# Fitting a helical minibinder to a STAS/SEC14 domain protein

Our starting design is a helical minibinder of 75 residues, lying against a largely helical surface of its target, a STAS/SEC14 domain-containing protein from Polyangium fumosum. Every structure and outcome here is computed, and none has been confirmed by experiment.

Here is the target: MSAVRDESFAIIEEPDLAIAHYVGHVTGDDVRRLTAIRRRFSDGKPYVFLIIDLHRMVHLSSEARRVASETSGTPDDDVTIHGVAIVGARYQFRVLGSMLFRAIQLLRRTTGFPVRFLDTHTEARAWFEERRRELGLRRPGAVGPLDP

And here is the starting binder: SVLRRFNEWIDNLPEDLRSNPEEIGRTFIEEIDEMFEEIFERLEDGDDDDDDDDFSEDLLDRFADRAEAFLEELQ

Structure prediction before any mutation:
Amino acid sequence: MSAVRDESFAIIEEPDLAIAHYVGHVTGDDVRRLTAIRRRFSDGKPYVFLIIDLHRMVHLSSEARRVASETSGTPDDDVTIHGVAIVGARYQFRVLGSMLFRAIQLLRRTTGFPVRFLDTHTEARAWFEERRRELGLRRPGAVGPLDP
Amino acid sequence: SVLRRFNEWIDNLPEDLRSNPEEIGRTFIEEIDEMFEEIFERLEDGDDDDDDDDFSEDLLDRFADRAEAFLEELQ
Repeated sequence: MSAVRDESFAIIEEPDLAIAHYVGHVTGDDVRRLTAIRRRFSDGKPYVFLIIDLHRMVHLSSEARRVASETSGTPDDDVTIHGVAIVGARYQFRVLGSMLFRAIQLLRRTTGFPVRFLDTHTEARAWFEERRRELGLRRPGAVGPLDP
Repeated sequence: SVLRRFNEWIDNLPEDLRSNPEEIGRTFIEEIDEMFEEIFERLEDGDDDDDDDDFSEDLLDRFADRAEAFLEELQ
């Protein structure tokens, strides 16, 4: 898939991956629209992973930032989202975004879902594979998995 | 610089505000949001002088270290 698009869009990779590409001048409506697509995809699923691609983002409005922060950390998202990889963020936005997530988690007194700022989709997918392995090893199962 | 502005903000917090972690946390989020605005304004201006960049990687790393310590004190 190599088509270039002029506006933000999402790609769904069944069974468990949604990819949101934010392109150009991102508005609050763009964030709402892509979030709705991800939520529709995740509805009824035990877990999903999310890649947020910022490589082509030129601007992120104050409203878009507020909408993004308000839509993160909801009880349903905390249960369903098992990892968010933000790729292609400029270094300044990685630093500020990381601190913003930490402050929001502090105010809400919640751990939220795991978020990492990574350079590439390959790194994001590798991290998600680690998460899938961890979750499989930690999920309750038949008594046999607990035996030595 | 970003680090200097952040440190000045911390140093100028009123004493009664320092005892209210929720208000300080909300104010911290507002400061971060204003820094986002400044970055976007500089990018739109096409500012290409990186020697005086308030948002260089080195200064941002020091900001992150200071901010992390500050947030840990609030817990």

The binder's second helix makes much of the contact. Its F28, I29, I32 and M35 cover a hydrophobic strip formed by target L96, M99, L100, A103 and I104. Farther along, binder F36, I39, F40 and L43 gather around target F93, while binder D33 and E37 form salt bridges with target R65. The third helix runs alongside, reaching from target Y91 to L106.

Each design we look at is made from the best one so far, which we'll call the current lead.

## The two ends of the target helix

We begin with P21L, in the binder's second helix. The predicted grip on the target tightens greatly, and this design becomes the current lead. The proline has no stable contact, and the leucine only grazes target L106, L107 and R109, so look at what happens elsewhere. The binder's first helix joins the interface, with L3 against target S98 and F6 against target M99 and R102. Meanwhile, binder F28 leaves target M99 and A103, and binder E57 leaves target Y91. Proline constrains the backbone, so replacing it with a hydrophobic residue may let the helices settle differently.

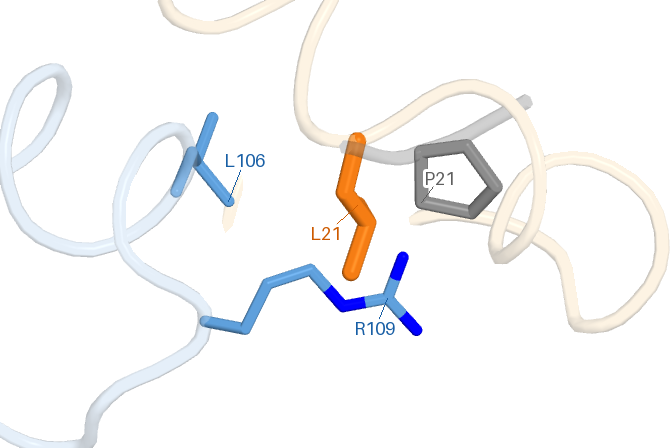
P21L beside target L106 and R109, with the old binder laid onto the new pose, the old side chain gray, the new one orange and target residues blue. These views use one predicted model apiece and draw its polar contacts as dashes; only those that persist from model to model count as bonds in the text.

Next comes S56I, in the third helix. Against the current lead, predicted binding is far weaker. Binder S56 rests against target Q92, a small polar side chain beside a polar amide. With isoleucine, the binder cannot be placed reliably, so we have no new contacts to inspect. A bulky, branched hydrocarbon may be a poor match for this polar edge.

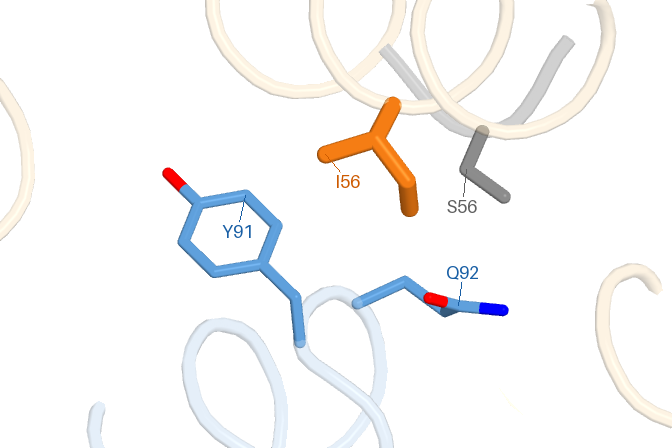
S56I shown with target Y91 and Q92.

## Around target R102 and R65

Now take D11E, in the first helix. This variant's modelled binding is much weaker than that of the current lead. Binder D11 makes a salt bridge with target R102, and after the swap the complex has no trustworthy arrangement. Glutamate keeps the charge and adds just one methylene group, which suggests that side-chain length matters at this position.

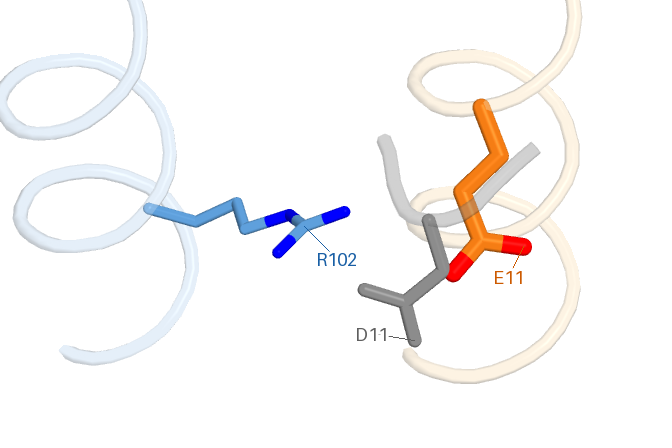
D11E shown with target R102.

On the same helix, F6L is predicted to lower affinity sharply. The ring of binder F6 lies against target M99 and R102, whereas the leucine variant's position on the target is uncertain. Leucine is still hydrophobic, but it may lack the broad, flat face needed to cover a methionine and the long stem of an arginine.

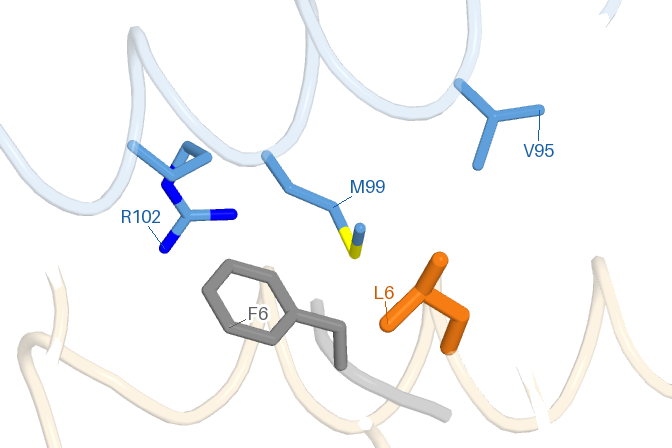
F6L near target V95, M99 and R102, with the variant laid onto the earlier design's pose.

Following E37Q, in the second helix, the complex shows badly impaired binding in the prediction. Binder E37 pairs with target R65, and the glutamine variant yields no dependable binding mode. Glutamine is nearly the same size and can still form hydrogen bonds, so the missing negative charge is the likely cause.

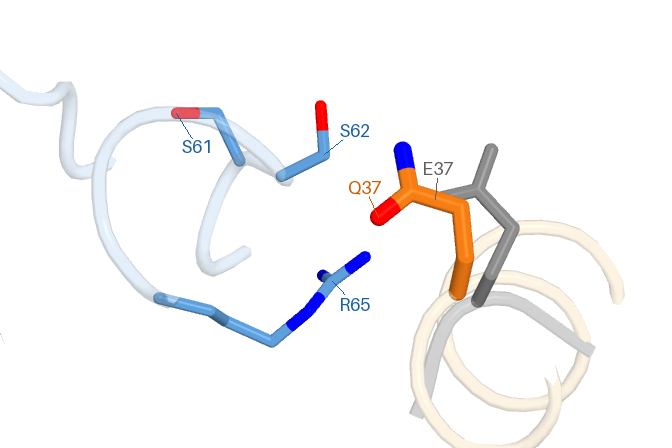
E37Q near target S61, S62 and R65, with the variant superimposed on the earlier design's pose.

Let's change two residues of that helix together, D33T and F40Y. The computed grip loosens a great deal. In the current lead, binder D33 also bridges to target R65, and binder F40 nestles among target H59, L60 and F93. Threonine removes a charge, and tyrosine brings a hydroxyl to a packing site. Either could be costly, but with no reliable structure and no design testing each swap alone, we cannot tell which.

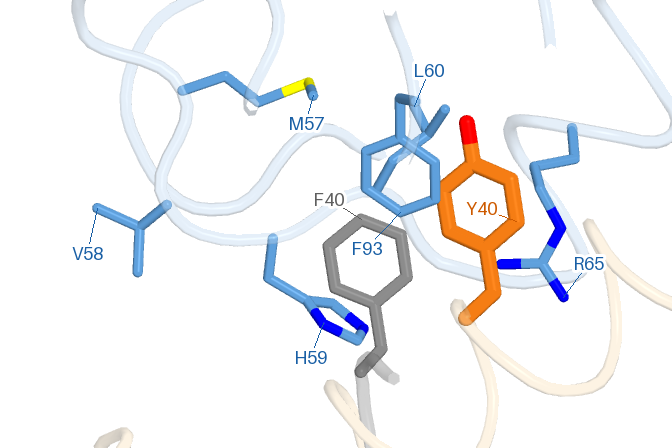
F40Y shown with target M57, V58, H59, L60, R65 and F93.

Back on the first helix, we compare F6Y with the current lead, and its predicted binding is far weaker. Like the phenylalanine, binder Y6 lies against target M99 and R102, and it even adds hydrogen bonding to the backbone of target M99 and A103. Elsewhere, binder E22 loses its contact with target L107. These contacts do not readily explain so large a drop. Perhaps taking the hydroxyl out of water costs more than its new bonds repay.

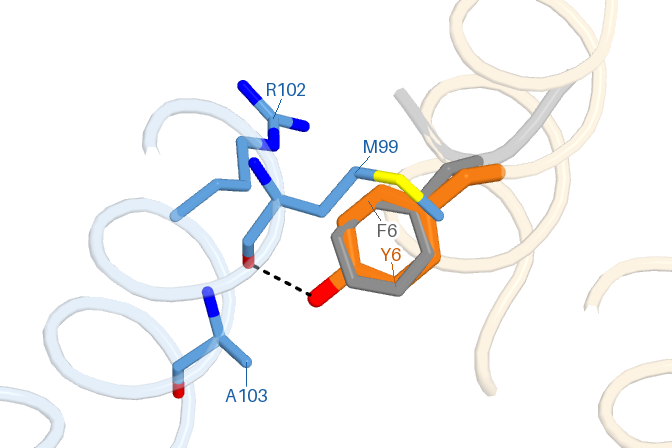
F6Y shown with target M99, R102 and A103.

## The loops flanking the hydrophobic strip

Consider F40L with E44Y, toward the end of the second helix. Here the expected binding is much weaker than that of the current lead. Before the swaps, binder F40 sits against target H59, L60 and F93, while binder E44 just brushes target H25 and H59. Afterward, no placement is convincing. We have removed a ring from a packing site and replaced a nearby acid with a bulky aromatic, and either change might spoil the fit.

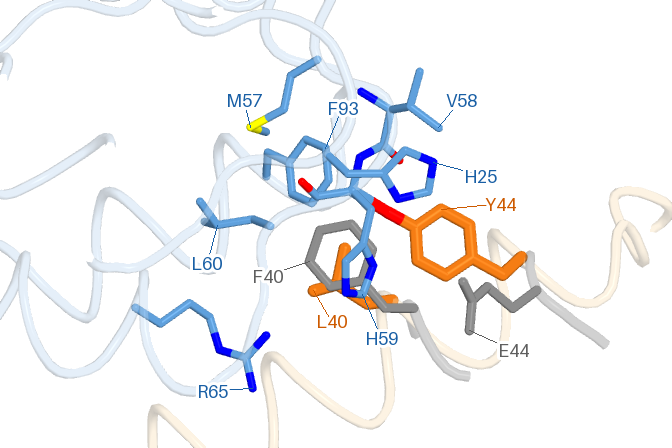
F40L and E44Y among target residues including H25, H59, L60 and F93.

The next design combines E22P in the second helix with D52V in the third. It is predicted to enhance affinity, and both swaps are carried forward in the current lead. Where binder E22 contacts target L107, P22 reaches both L107 and R109. Binder position 52 only skims target R90, whether it holds aspartate or valine, but nearby binder D49 gains a salt bridge with that arginine. Proline is often tolerated near the start of a helix, and removing an acid from a crowded acidic run may reposition its neighbors. This design cannot separate those possibilities.

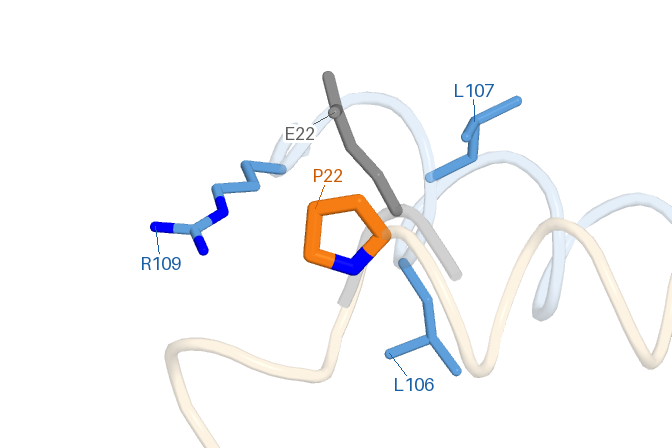
E22P shown with target L106, L107 and R109.

After D11E and L43N are made together in that new lead, modelled binding is severely impaired. The salt bridge from binder D11 to target R102 dwindles to a glancing contact with E11. Binder L43 leans on target R90 and F93, whereas the polar N43 finds no lasting partner. Binder E44 also loses target H59, and the bridge from binder D49 to target R90 disappears. D11E was unfavorable alone in the earlier lead, so we cannot say how much the asparagine adds.

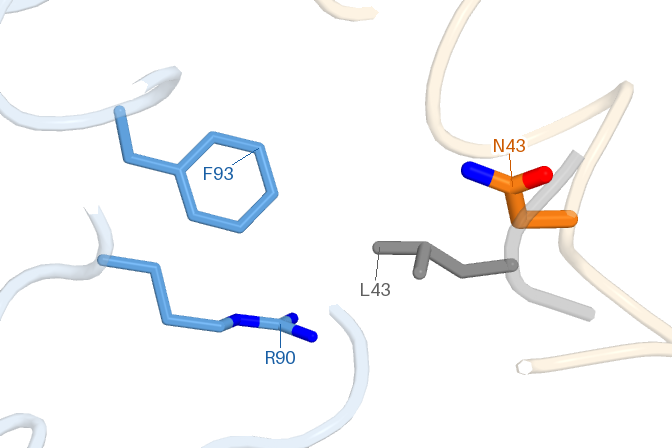
L43N shown with target R90 and F93.

## The patch around target L106

What about L21M? The predicted grip neither tightens nor loosens appreciably, and the current lead keeps its leucine. Binder L21 lightly touches target L106 and L107, while M21 settles more fully against L106. Both side chains are hydrophobic and comfortable in a helix, which may be why either serves.

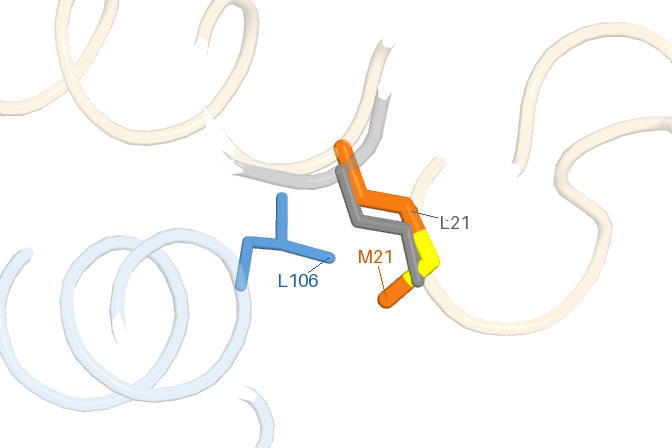
L21M shown with target L106.

Now we pair R18Q with L21D, both in the second helix. Set against the current lead, computed binding is far weaker. Binder R18 has a backbone hydrogen bond with target R109, and binder L21 sits at the fringe of target L106 and L107. The variant cannot be positioned with any confidence. A short, charged aspartate beside those leucines is a plausible problem, although losing the arginine could matter too.

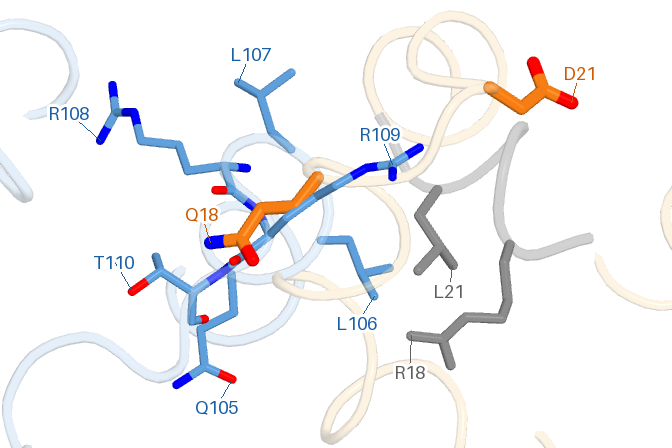
R18Q and L21D beside target residues Q105 through T110, with the variant laid onto the earlier design's pose.

We turn to I10V in the first helix, together with D45N in the second. This variant's predicted binding is about on par with the current lead, so neither swap is kept. Binder V10 meets target R102 and L106 just as I10 does, and binder L13 gains contact with L106 as well. Binder position 45 has no persistent target partner before or after. A slightly smaller hydrophobic residue seems able to do the job at position 10.

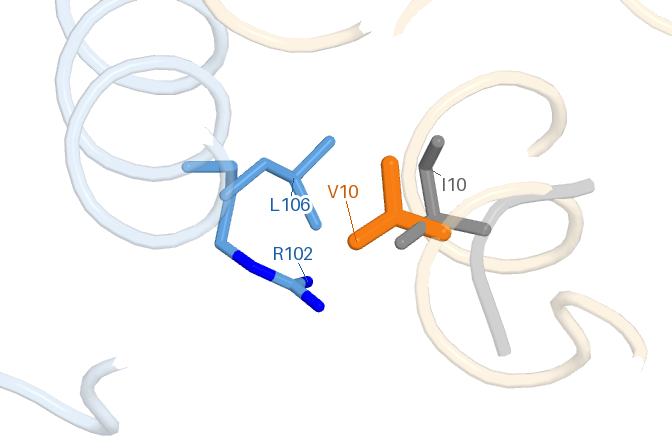
I10V shown with target R102 and L106.

## Along the binder's second helix

The design with D33P and E44N is expected to lower affinity greatly. In the current lead, binder D33 pairs with target R65 and binder E44 rests on target H59, but the variant's docking is too uncertain to read. Both acids are gone, and a proline now sits mid-helix, where it cannot donate the usual backbone hydrogen bond. Lost charge, a distorted helix or both could account for the result.

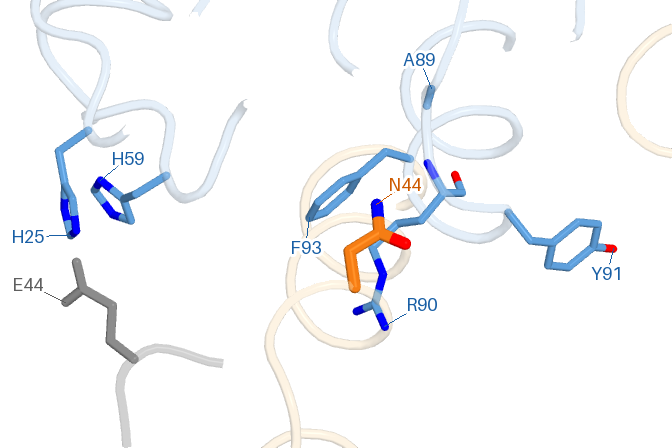
E44N near target residues including H25, H59, R90 and F93, with the variant superimposed on the earlier design's pose.

Following S19L and R26K, the complex shows essentially unchanged binding in the prediction, and the current lead stands. Binder position 19 only grazes target R109, and binder position 26 only grazes target L107, with either the old or the new residues. Farther away, binder F40 picks up a contact with target M57. The swapped positions probably lie too far out on the rim for these changes to count for much.

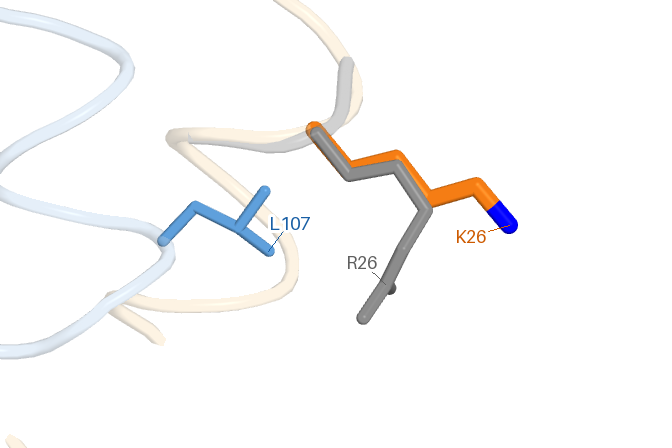
R26K shown with target L107.

Now P22E restores the original glutamate, alongside F36M. The modelled grip stays about the same, and we keep the current lead. Binder E22 retains target L107 but gives up the proline's contact with R109. Binder M36 reaches target R65, F93 and L96, the same partners as F36. Flexible, hydrophobic methionine can apparently stand in for the ring, at least in this combination.

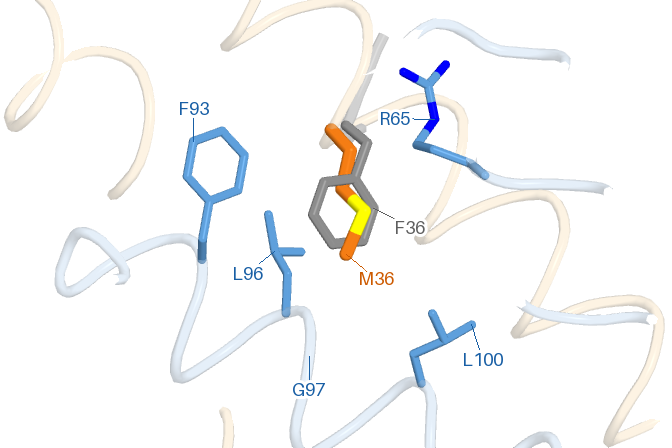
F36M shown with target R65, F93, L96, G97 and L100.

Pair P22E with G25A instead, and predicted binding is roughly equivalent to that of the current lead, which stays in place. Binder E22 again keeps only target L107. Binder G25 skims target A103, L106 and L107, and alanine's methyl group makes firmer contact with the leucines. Binder L13 and L21 come to rest on target L106 as binder I10 leaves it, and binder R18 loses its backbone hydrogen bond with target R109. The contacts seem to be traded without net gain. Since both designs that restore E22 hold level, we should be wary of crediting P22 alone for the earlier improvement.

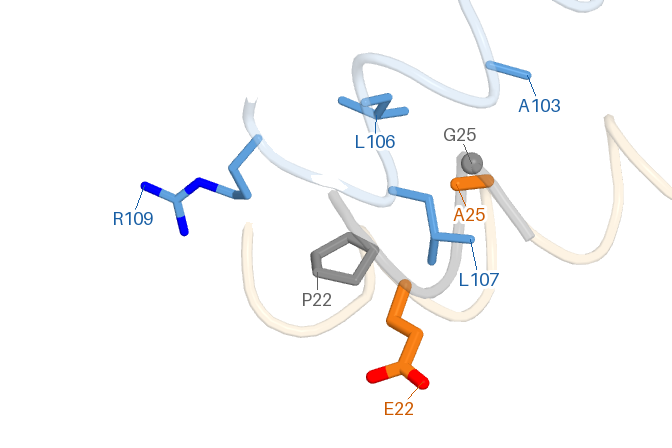
G25A and P22E shown with target A103, L106, L107 and R109.

## The interface as a whole

The best design overall carries P21L, E22P and D52V, and it is predicted to bind far better than the start, with a confidently modelled interface.

Here is its sequence: SVLRRFNEWIDNLPEDLRSNLPEIGRTFIEEIDEMFEEIFERLEDGDDDDDVDDFSEDLLDRFADRAEAFLEELQ

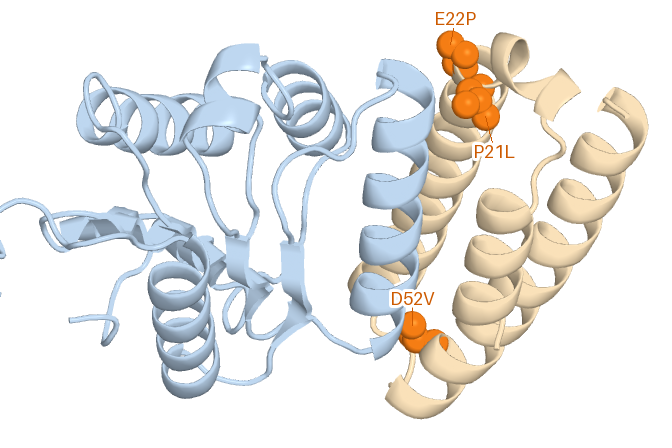
The whole final complex, with the target pale blue, the binder pale orange and the side chains that differ from the start as orange spheres.

So what does this target want? The predictions favor a hydrophobic helical face, with binder I29, I32 and M35 covering the strip from target L96 to L107, and binder F36, I39, F40 and L43 surrounding target F93. Methionine appears acceptable at binder position 36. From the other helices, binder L60 and F63 cover target V95, L96 and M99, while phenylalanine at binder position 6 and isoleucine or valine at 10 meet target M99, R102 and L106. At binder position 21, leucine or methionine is favored over the starting proline.

Around that core, the predictions favor acids facing the target's arginines: binder D33 and E37 for R65, binder D11 for R102, and binder D49 for R90. Single swaps support the charge at binder position 37 and the shorter acid at 11, while the gain from P22 and V52 is established only for the pair.

On the binder, they argue against leucine or tyrosine at 6, glutamate at 11, glutamine at 37 and isoleucine in place of the small, polar S56. Paired swaps also counsel caution about replacing D33, F40 or L43, or putting an acid at 21. Even a swap that looks conservative can carry a large predicted cost on this surface, so match the length and shape of each side chain as carefully as its chemistry.